# Mutating a nanobody against an XRE family transcriptional regulator

Target, an XRE family transcriptional regulator (possibly one domain of it): MKLTALAERTGNWWAIEVPEVPGLFTQVKRLGQVDAMVRDAAAALIGEPEDSFDVDIQPQIPETVAELIDHAKQLTEEAGKVQRNASMETKKAATLLQQEGMTVRDIGVVMGVSYQRISQILAD

Starting nanobody (VHH): QVQLVESGGGLVQAGGSLRLSCAASGFTFDDHAMAWYRQAPGKEREWVAAILGFGSIKKYADSVKGRFTISRDNAKNTVYLQMNSLKPEDTAVYYCYVFPKGGYWGQGTQVTVSA

Here is the predicted structure of the unmutated complex.
Amino acid sequence: MKLTALAERTGNWWAIEVPEVPGLFTQVKRLGQVDAMVRDAAAALIGEPEDSFDVDIQPQIPETVAELIDHAKQLTEEAGKVQRNASMETKKAATLLQQEGMTVRDIGVVMGVSYQRISQILAD
Amino acid sequence: QVQLVESGGGLVQAGGSLRLSCAASGFTFDDHAMAWYRQAPGKEREWVAAILGFGSIKKYADSVKGRFTISRDNAKNTVYLQMNSLKPEDTAVYYCYVFPKGGYWGQGTQVTVSA
């Protein structure tokens, strides 16, 4: 059963509301407590086992902050893609130079990378 | 040991008022959300109202909004339900509930609203 835990910061507490379970309104000090608290309360209220629930925790934060967080995640993901592509192209270049008979030392000079790093790339 | 004791139920005519009380013990009252539920004969238990431990957030079922008010007195470890403009449909056993691990129920107090 899918449950949505809407968590709102108020004072030193997170107020928790679960719309799928009428009357499940509770509070926790830390977001890390939400999953266990919601499963326990829902099990007690509905009579289903705690492990039968799929809890989606949704902290309620200002929309502008949520947009910044999402944008930062997107940028981090794109940077990861760019880094993987650069690694793949570096390996292709080093491999092609080695196939032409160049030593790892000469490949390092050509590519501006230490020969120890070229050796690691080619052993990969 | 968690204990919840409801009181204040009774017989009242439609349009009347009652105030329910729930005395709590055996836990840190201020840290817990409290709720009222009710169960009419042959029906499923139904949520009525909830109040968070700091008292500023209160929630109500649509069927009781504007008529019922939940409150708490943390110095007395007590939660209240003020029920106004009562209807025959409000007839039920009313239960106090606390939101800790496992959840705990009181024994209930009967409210009967006569036409």

The site combined the target's strands (Thr10, Trp13, Ala15, Glu17, Phe25 to Gln27), a loop (Pro22 to Leu24) and a helical surface (Asp40, Ala41, Leu45). The nanobody's CDR1 and CDR2 covered the strands, CDR3 reached the helical surface, and framework residues Tyr37 and Trp47 met the loop. Numbering is sequential along each chain, not by an antibody scheme.

All structures and binding outcomes here were computational predictions, and none was measured experimentally. Each candidate was built on and compared with the baseline, the best design up to that point. Mutations always refer to the nanobody.

## 1. K101F

Lys101 in CDR3 rested against the target's Asp40. Phenylalanine in its place was predicted to leave the complex about as stable, and was not kept. The ring only grazed Asp40, while the binder's Pro100 gained contact with the target's Met37, possibly offsetting the loss.

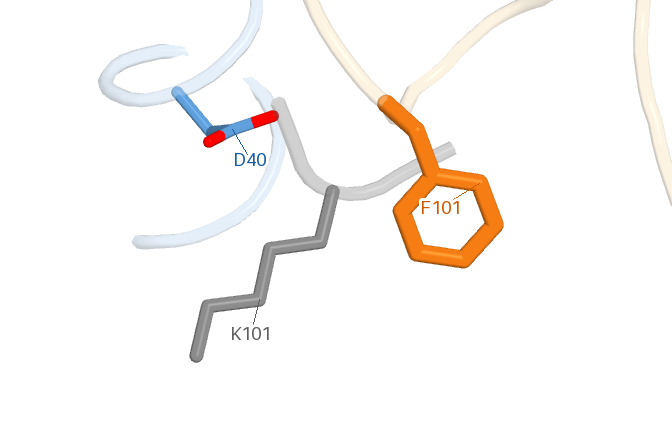
K101F near Asp40, with the old side chain gray, the new one orange and target residues blue. Each close-up shows one of several predicted models, with close polar atoms joined by dashes; a bond that most other predictions lack is treated as absent in the text.

## 2. L52F, G53F, Y97Q

In CDR2, Leu52 lay against the target's Ala15, Phe25 and Thr26, and the Gly53 backbone hydrogen-bonded to its Gln27. Tyr97 in CDR3 touched the target's Leu45. Together the mutations were predicted to destabilize the complex severely, and were dropped. No reliable binding arrangement emerged. Adjacent new rings may have crowded the strands, but no single mutation could be blamed.

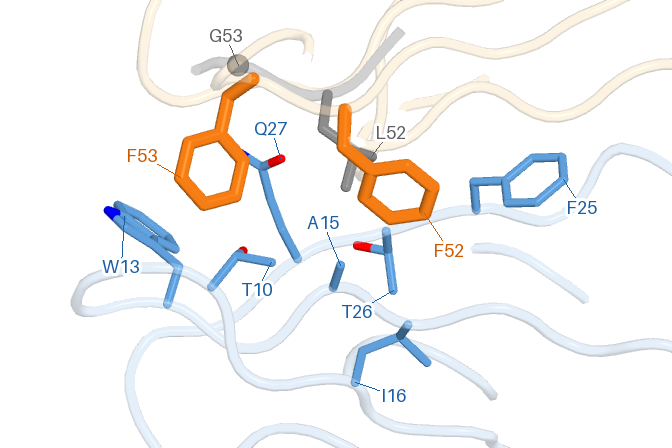
L52F and G53F with the target's Ala15, Phe25, Thr26 and Gln27.

## 3. F99Q

Phe99 in CDR3 spanned the target's Leu24, Phe25, Thr26, Ala41 and Leu45. Glutamine here was predicted to stabilize the complex, and became part of the baseline. Gln99 retained only Ala41. The binder's Leu52 also lost the target's Phe25 and Thr26, and Lys101 eased away from Asp40, so the contacts did not explain the gain.

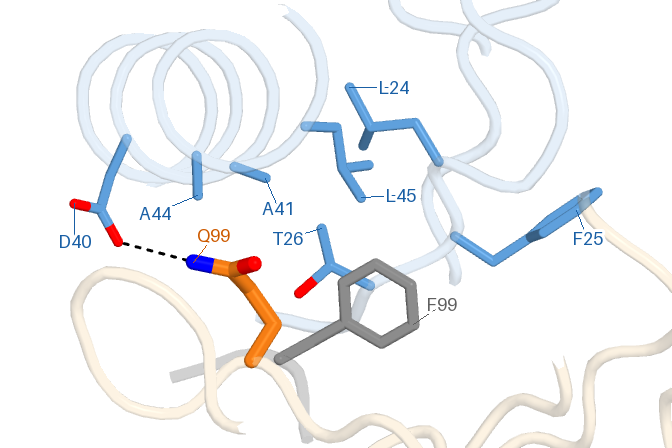
F99Q amid the target's Leu24, Phe25, Thr26, Ala41 and Leu45.

## 4. I57R

Ile57 in CDR2 contacted the target's Thr10. Arginine made no appreciable difference to predicted stability, so the baseline stood. Arg57 formed a salt bridge with the target's Glu8 and leaned on Phe25, which the binder's Trp47 released. The cost of removing water from the charges may have cancelled the benefit of pairing them.

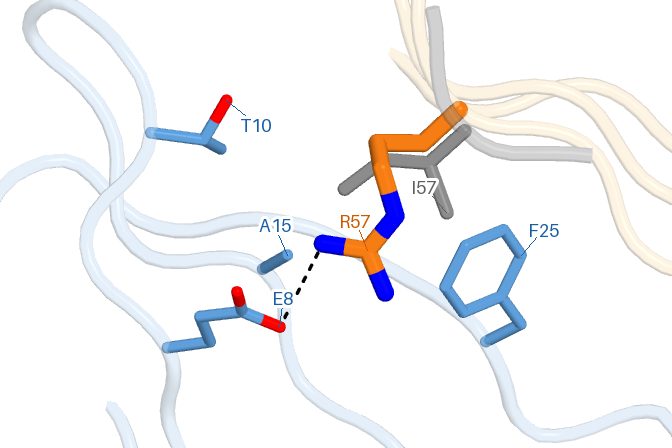
I57R with the target's Glu8, Thr10, Ala15 and Phe25.

## 5. K101L

Lys101 now only brushed the target's Asp40. Leucine was predicted to destabilize the complex and was rejected. Its contact was equally faint. Losing a positive charge near Asp40 was an incomplete explanation, since phenylalanine had been tolerated in the starting design.

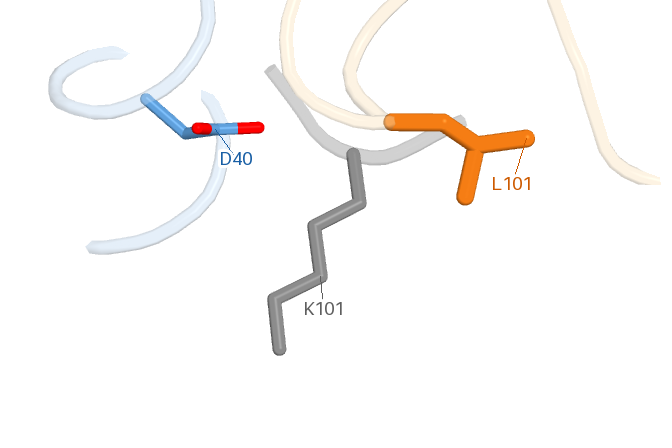
K101L beside the target's Asp40.

## 6. F54S

Phe54 in CDR2 lay against the target's Trp13. The change to serine was predicted to stabilize the complex and was carried forward. Ser54 made no lasting target contact. A small polar residue may have suited this loop better than a large hydrophobic ring, although the contacts alone showed no reason for the gain.

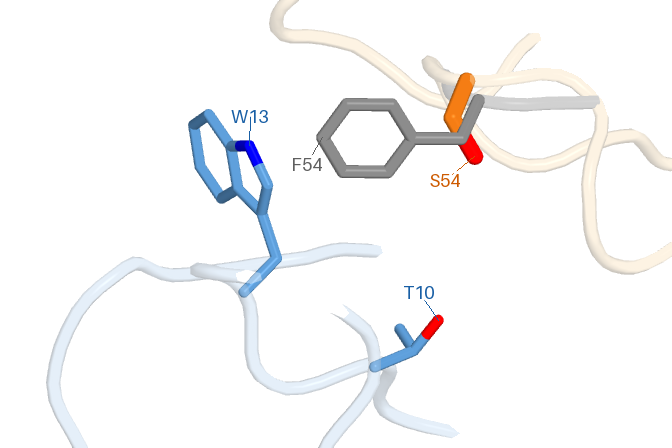
F54S near the target's Thr10 and Trp13.

## 7. A33H, I57K, P100Y

Ala33 in CDR1 skimmed the target's Phe25, Thr26 and Gln27, Ile57 touched its Thr10, and Pro100 in CDR3 grazed its Asp40. A large destabilization was predicted, and the candidate was discarded.

His33 nevertheless hydrogen-bonded to the target's Phe25 backbone and pressed against Phe25 and Thr26. Lys57 paired with Glu8 and touched Phe25, while Tyr100 found no steady partner. Histidine might have been too large for its space, but that was not tested alone.

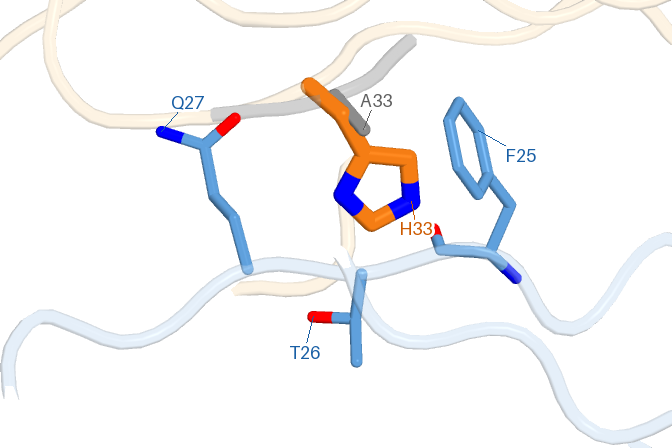
A33H against the target's Phe25, Thr26 and Gln27.

## 8. G53K

Gly53 hydrogen-bonded through its backbone to the target's Gln27. Lysine was predicted to destabilize the complex sharply and was not retained. The nanobody could no longer be placed with confidence. As with candidate 2, this suggested little room for a large side chain, or a backbone shape that needed glycine.

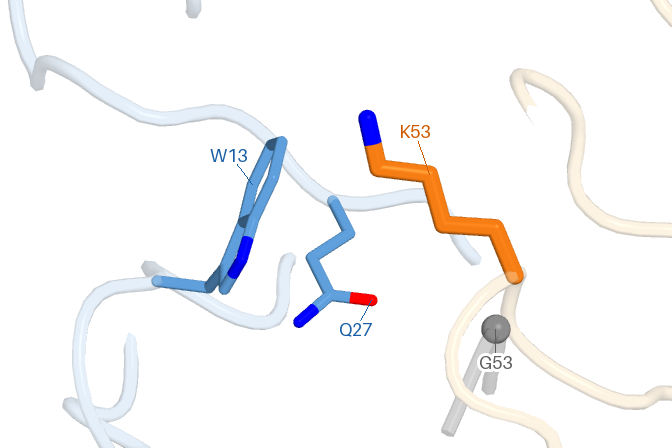
G53K near the target's Trp13 and Gln27.

## 9. D30S, Q99F, K101L

Asp30 in CDR1 lightly touched the target's Gln27, Gln99 contacted its Ala41, and Lys101 brushed its Asp40. The combination was predicted to destabilize the complex and was set aside. Ser30 stayed marginal, Phe99 covered the target's Leu24, Thr26 and Ala41, and Leu101 held no contact. K101L, already unfavorable alone, was a plausible contributor.

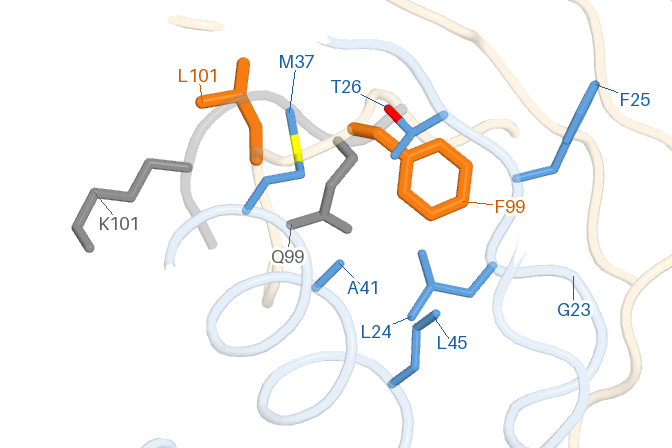
Q99F and K101L with target residues including Leu24, Thr26, Met37 and Ala41.

## 10. G102P

The backbone of Gly102 in CDR3 hydrogen-bonded to the target's Asp40. With proline, the prediction was a destabilized complex, so glycine stayed. Pro102 lost touch with the target, though the binder's Tyr37 gained a hydrogen bond to the target's Gly23 backbone. Proline's rigid ring and missing amide hydrogen probably prevented the bond to Asp40.

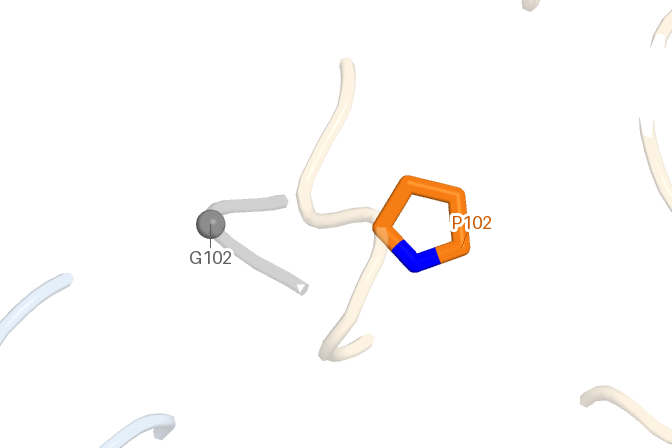
G102P, with the old binder overlaid on the new pose and no target residue close enough to draw.

## 11. D31V

Asp31 in CDR1 sat against the target's Trp13 and made a backbone hydrogen bond to its Gln27. Valine was predicted to destabilize the complex and was dropped. It kept Trp13 but lost the hydrogen bond, perhaps because a side chain branching close to the backbone shifted the loop.

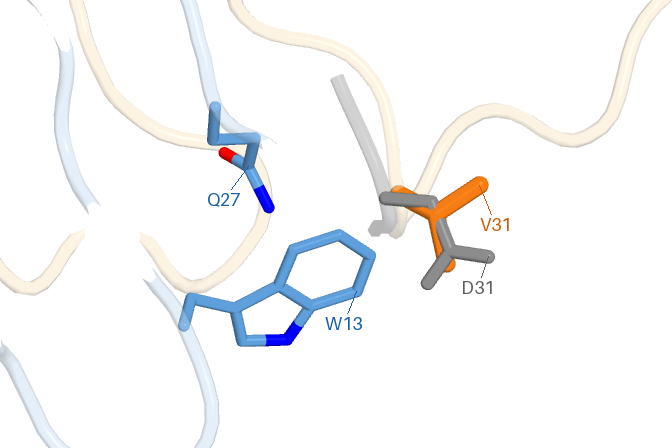
D31V with the target's Trp13 and Gln27.

## 12. I57R, Q99F, P100G

Ile57 touched the target's Thr10, Gln99 contacted its Ala41, and Pro100 grazed its Asp40. These mutations together were predicted to stabilize the complex, and all entered the baseline.

Arg57 formed a salt bridge with the target's Glu8, hydrogen-bonded to Thr10 and lay along Thr10 and Phe25. Phe99 covered Leu24, Phe25, Thr26 and Ala41, and the Gly100 backbone bonded to Asp40. The binder's Ala33 and Leu52 also regained the target's Thr26. Removing proline may have let CDR3 settle around the restored ring, but no mutation could take sole credit. Earlier, I57R alone had been neutral and glutamine had outperformed Phe99.

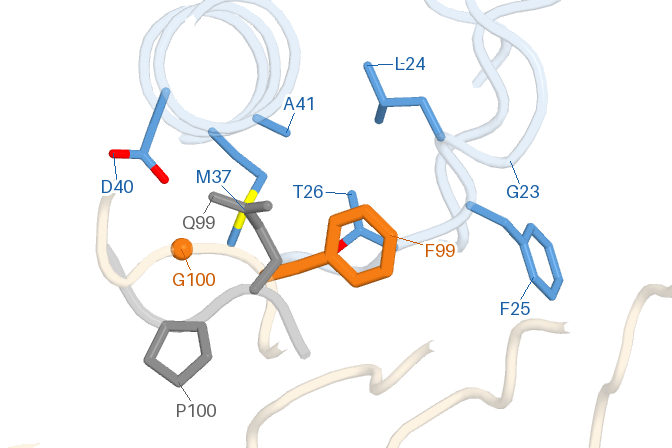
Q99F and P100G with the target's Leu24, Phe25, Thr26, Asp40 and Ala41.

## 13. Y97D

Tyr97 covered the target's Ala44 and Leu45. Aspartate was predicted to destabilize the complex, and tyrosine was retained. Asp97 made no persistent contact, and the binder's Trp105 lost Leu45 too. A short, charged side chain was probably a poor cover for this nonpolar helical patch.

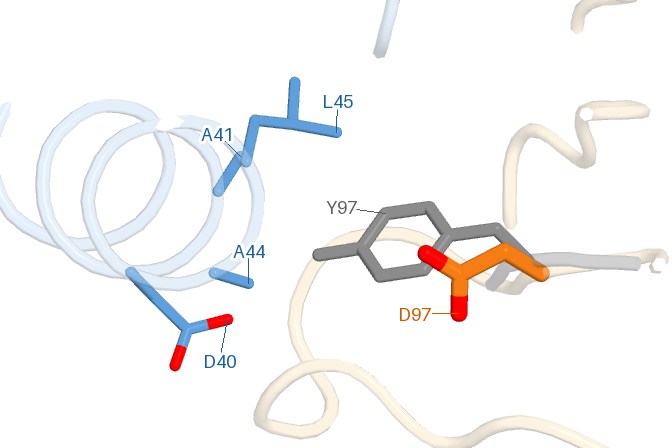
Y97D facing the target's Asp40, Ala41, Ala44 and Leu45.

## 14. L52A

Leu52 nestled against the target's Ala15, Phe25 and Thr26. Trimming it to alanine was predicted to destabilize the complex drastically, and the baseline was unchanged. No dependable pose remained, suggesting that leucine filled a central hydrophobic space that a methyl group could not.

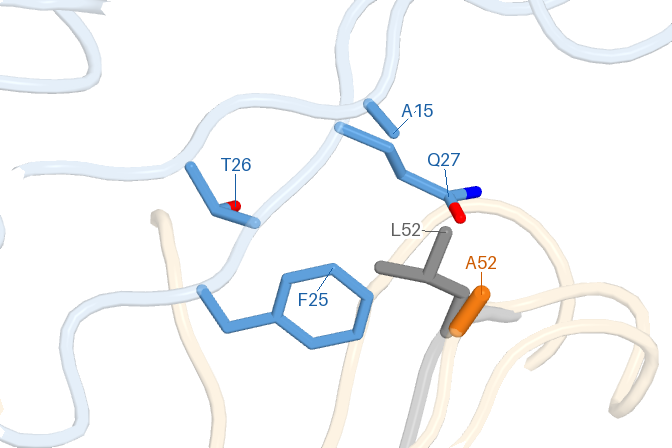
L52A with the target's Ala15, Phe25, Thr26 and Gln27.

## 15. D31E

Asp31 still touched the target's Trp13 and bonded through its backbone to Gln27. Predicted stability was essentially unchanged with glutamate, which was not adopted. Glu31 preserved both interactions. Unlike valine, either acidic residue seemed to keep the backbone in position.

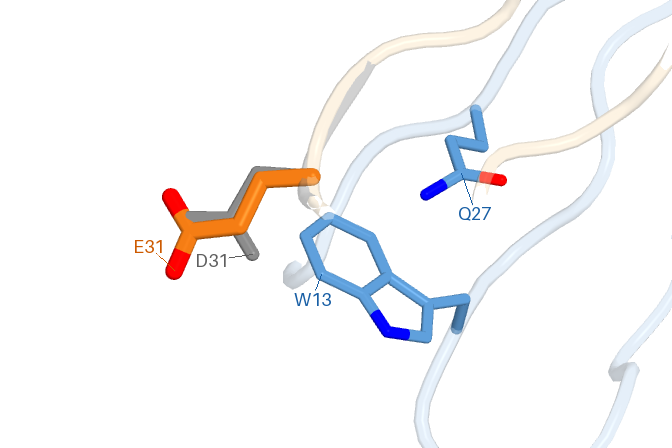
D31E beside the target's Trp13 and Gln27.

## 16. L52N, S56D, G100K

Leu52 contacted the target's Ala15, Phe25 and Thr26, Ser56 in CDR2 skimmed its Thr10, and the Gly100 backbone bonded to its Asp40. This set was predicted to destabilize the complex and was rejected.

Asn52 kept only Phe25, Asp56 had no steady contact, and Lys100 merely grazed Asp40. The binder's Arg57 lost its bond to Thr10, and Tyr97 and Phe99 lost the target's Ala44 and Ala41, respectively. Polar asparagine in a hydrophobic space was a likely cause, though not isolated.

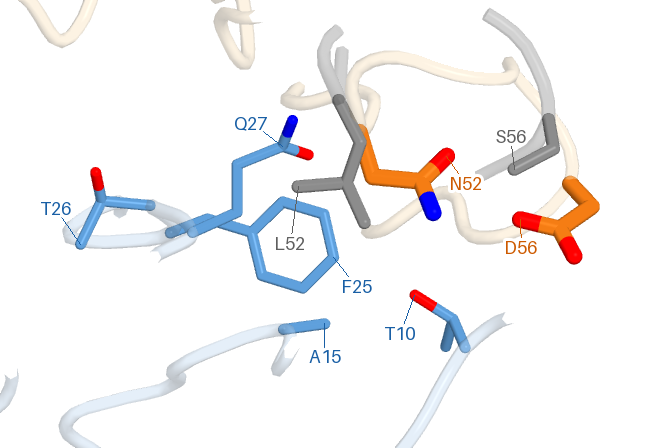
L52N and S56D with the target's Thr10, Ala15, Phe25 and Thr26.

## 17. G100F

Gly100 made a backbone hydrogen bond to the target's Asp40. Phenylalanine was predicted neither to stabilize nor to destabilize the complex noticeably, so glycine remained. Phe100 had no lasting contact. The binder's Lys101 also lost its backbone bond to Asp40, and Tyr97 lost the target's Ala44. These interactions apparently contributed little overall.

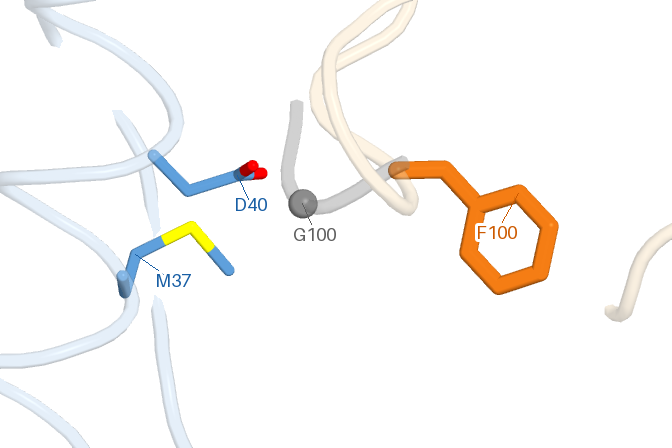
G100F near the target's Met37 and Asp40.

## 18. R57Y

Arg57 engaged the target's Glu8, Thr10 and Phe25. Tyrosine was predicted to destabilize the complex and was not kept. Tyr57 touched only the target's Ala15. The binder's Trp47 regained Phe25, but Leu52 lost it, and Lys59 no longer lay against the target's Glu17. Arginine's charge and flexible reach probably suited this acidic edge better than a neutral ring.

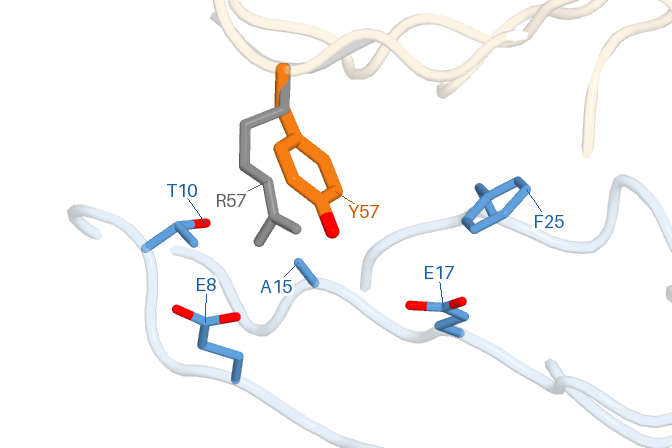
R57Y with the target's Glu8, Thr10, Ala15, Glu17 and Phe25.

## 19. G100E

Gly100 again began with its backbone bonded to the target's Asp40. Glutamate left the predicted stability about level, and the baseline held. Glu100 only brushed Asp40, and the binder's Lys101 and Tyr97 lost the same contacts as with phenylalanine. Tolerance of both a ring and an acid suggested that this side chain stayed largely exposed to solvent.

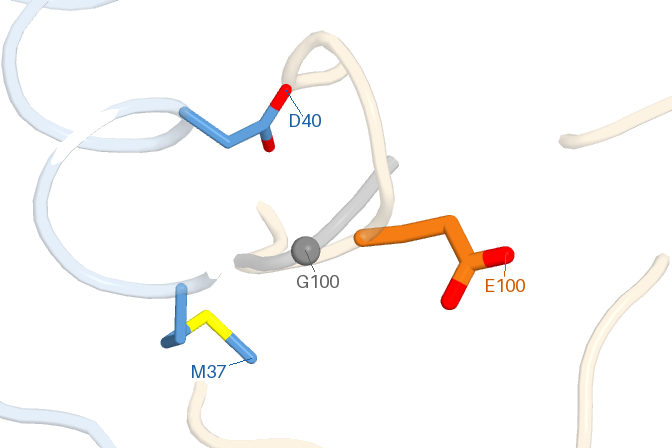
G100E near the target's Met37 and Asp40.

## The resulting design

Candidate 12 was the best overall. It carried F54S, I57R and P100G, with position 99 back at its original phenylalanine. Its interface was modelled with confidence, and its complex was predicted to be far more stable than the starting one.

Final nanobody: QVQLVESGGGLVQAGGSLRLSCAASGFTFDDHAMAWYRQAPGKEREWVAAILGSGSRKKYADSVKGRFTISRDNAKNTVYLQMNSLKPEDTAVYYCYVFGKGGYWGQGTQVTVSA

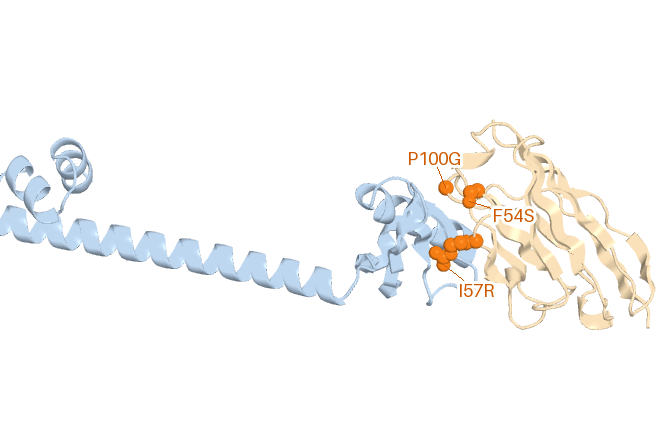
The whole final complex, with the target pale blue, the binder pale orange and side chains that differ from the start as orange spheres.

## What this target wants from a binder

On the strands, the predictions favored a medium-sized hydrophobic residue at binder position 52, leucine against the target's Ala15, Phe25 and Thr26, followed by Gly53 bonding to Gln27. Position 31 accepted aspartate or glutamate beside the target's Trp13, and serine was preferred to phenylalanine at 54. The binder's Arg57 and Lys59 complemented the target's Glu8 and Glu17, although introducing arginine helped only as part of a combination.

On the helical side, the predictions favored the binder's Tyr97 over the target's Ala44 and Leu45, and Gly102 offering its backbone to Asp40. The best design also used Phe99 to bridge strand and helix, but the preference there appeared to depend on surrounding residues. Position 100 tolerated glycine, phenylalanine or glutamate. The framework's Trp47, Tyr37 and Trp105 covered the target's Pro22, Gly23 and Leu45, but were never mutated.

The predictions argued against shrinking Leu52, putting a large side chain at 53, or placing valine at 31, tyrosine at 57, aspartate at 97, leucine at 101 or proline at 102. Added contacts alone did not reliably signal a gain in predicted stability.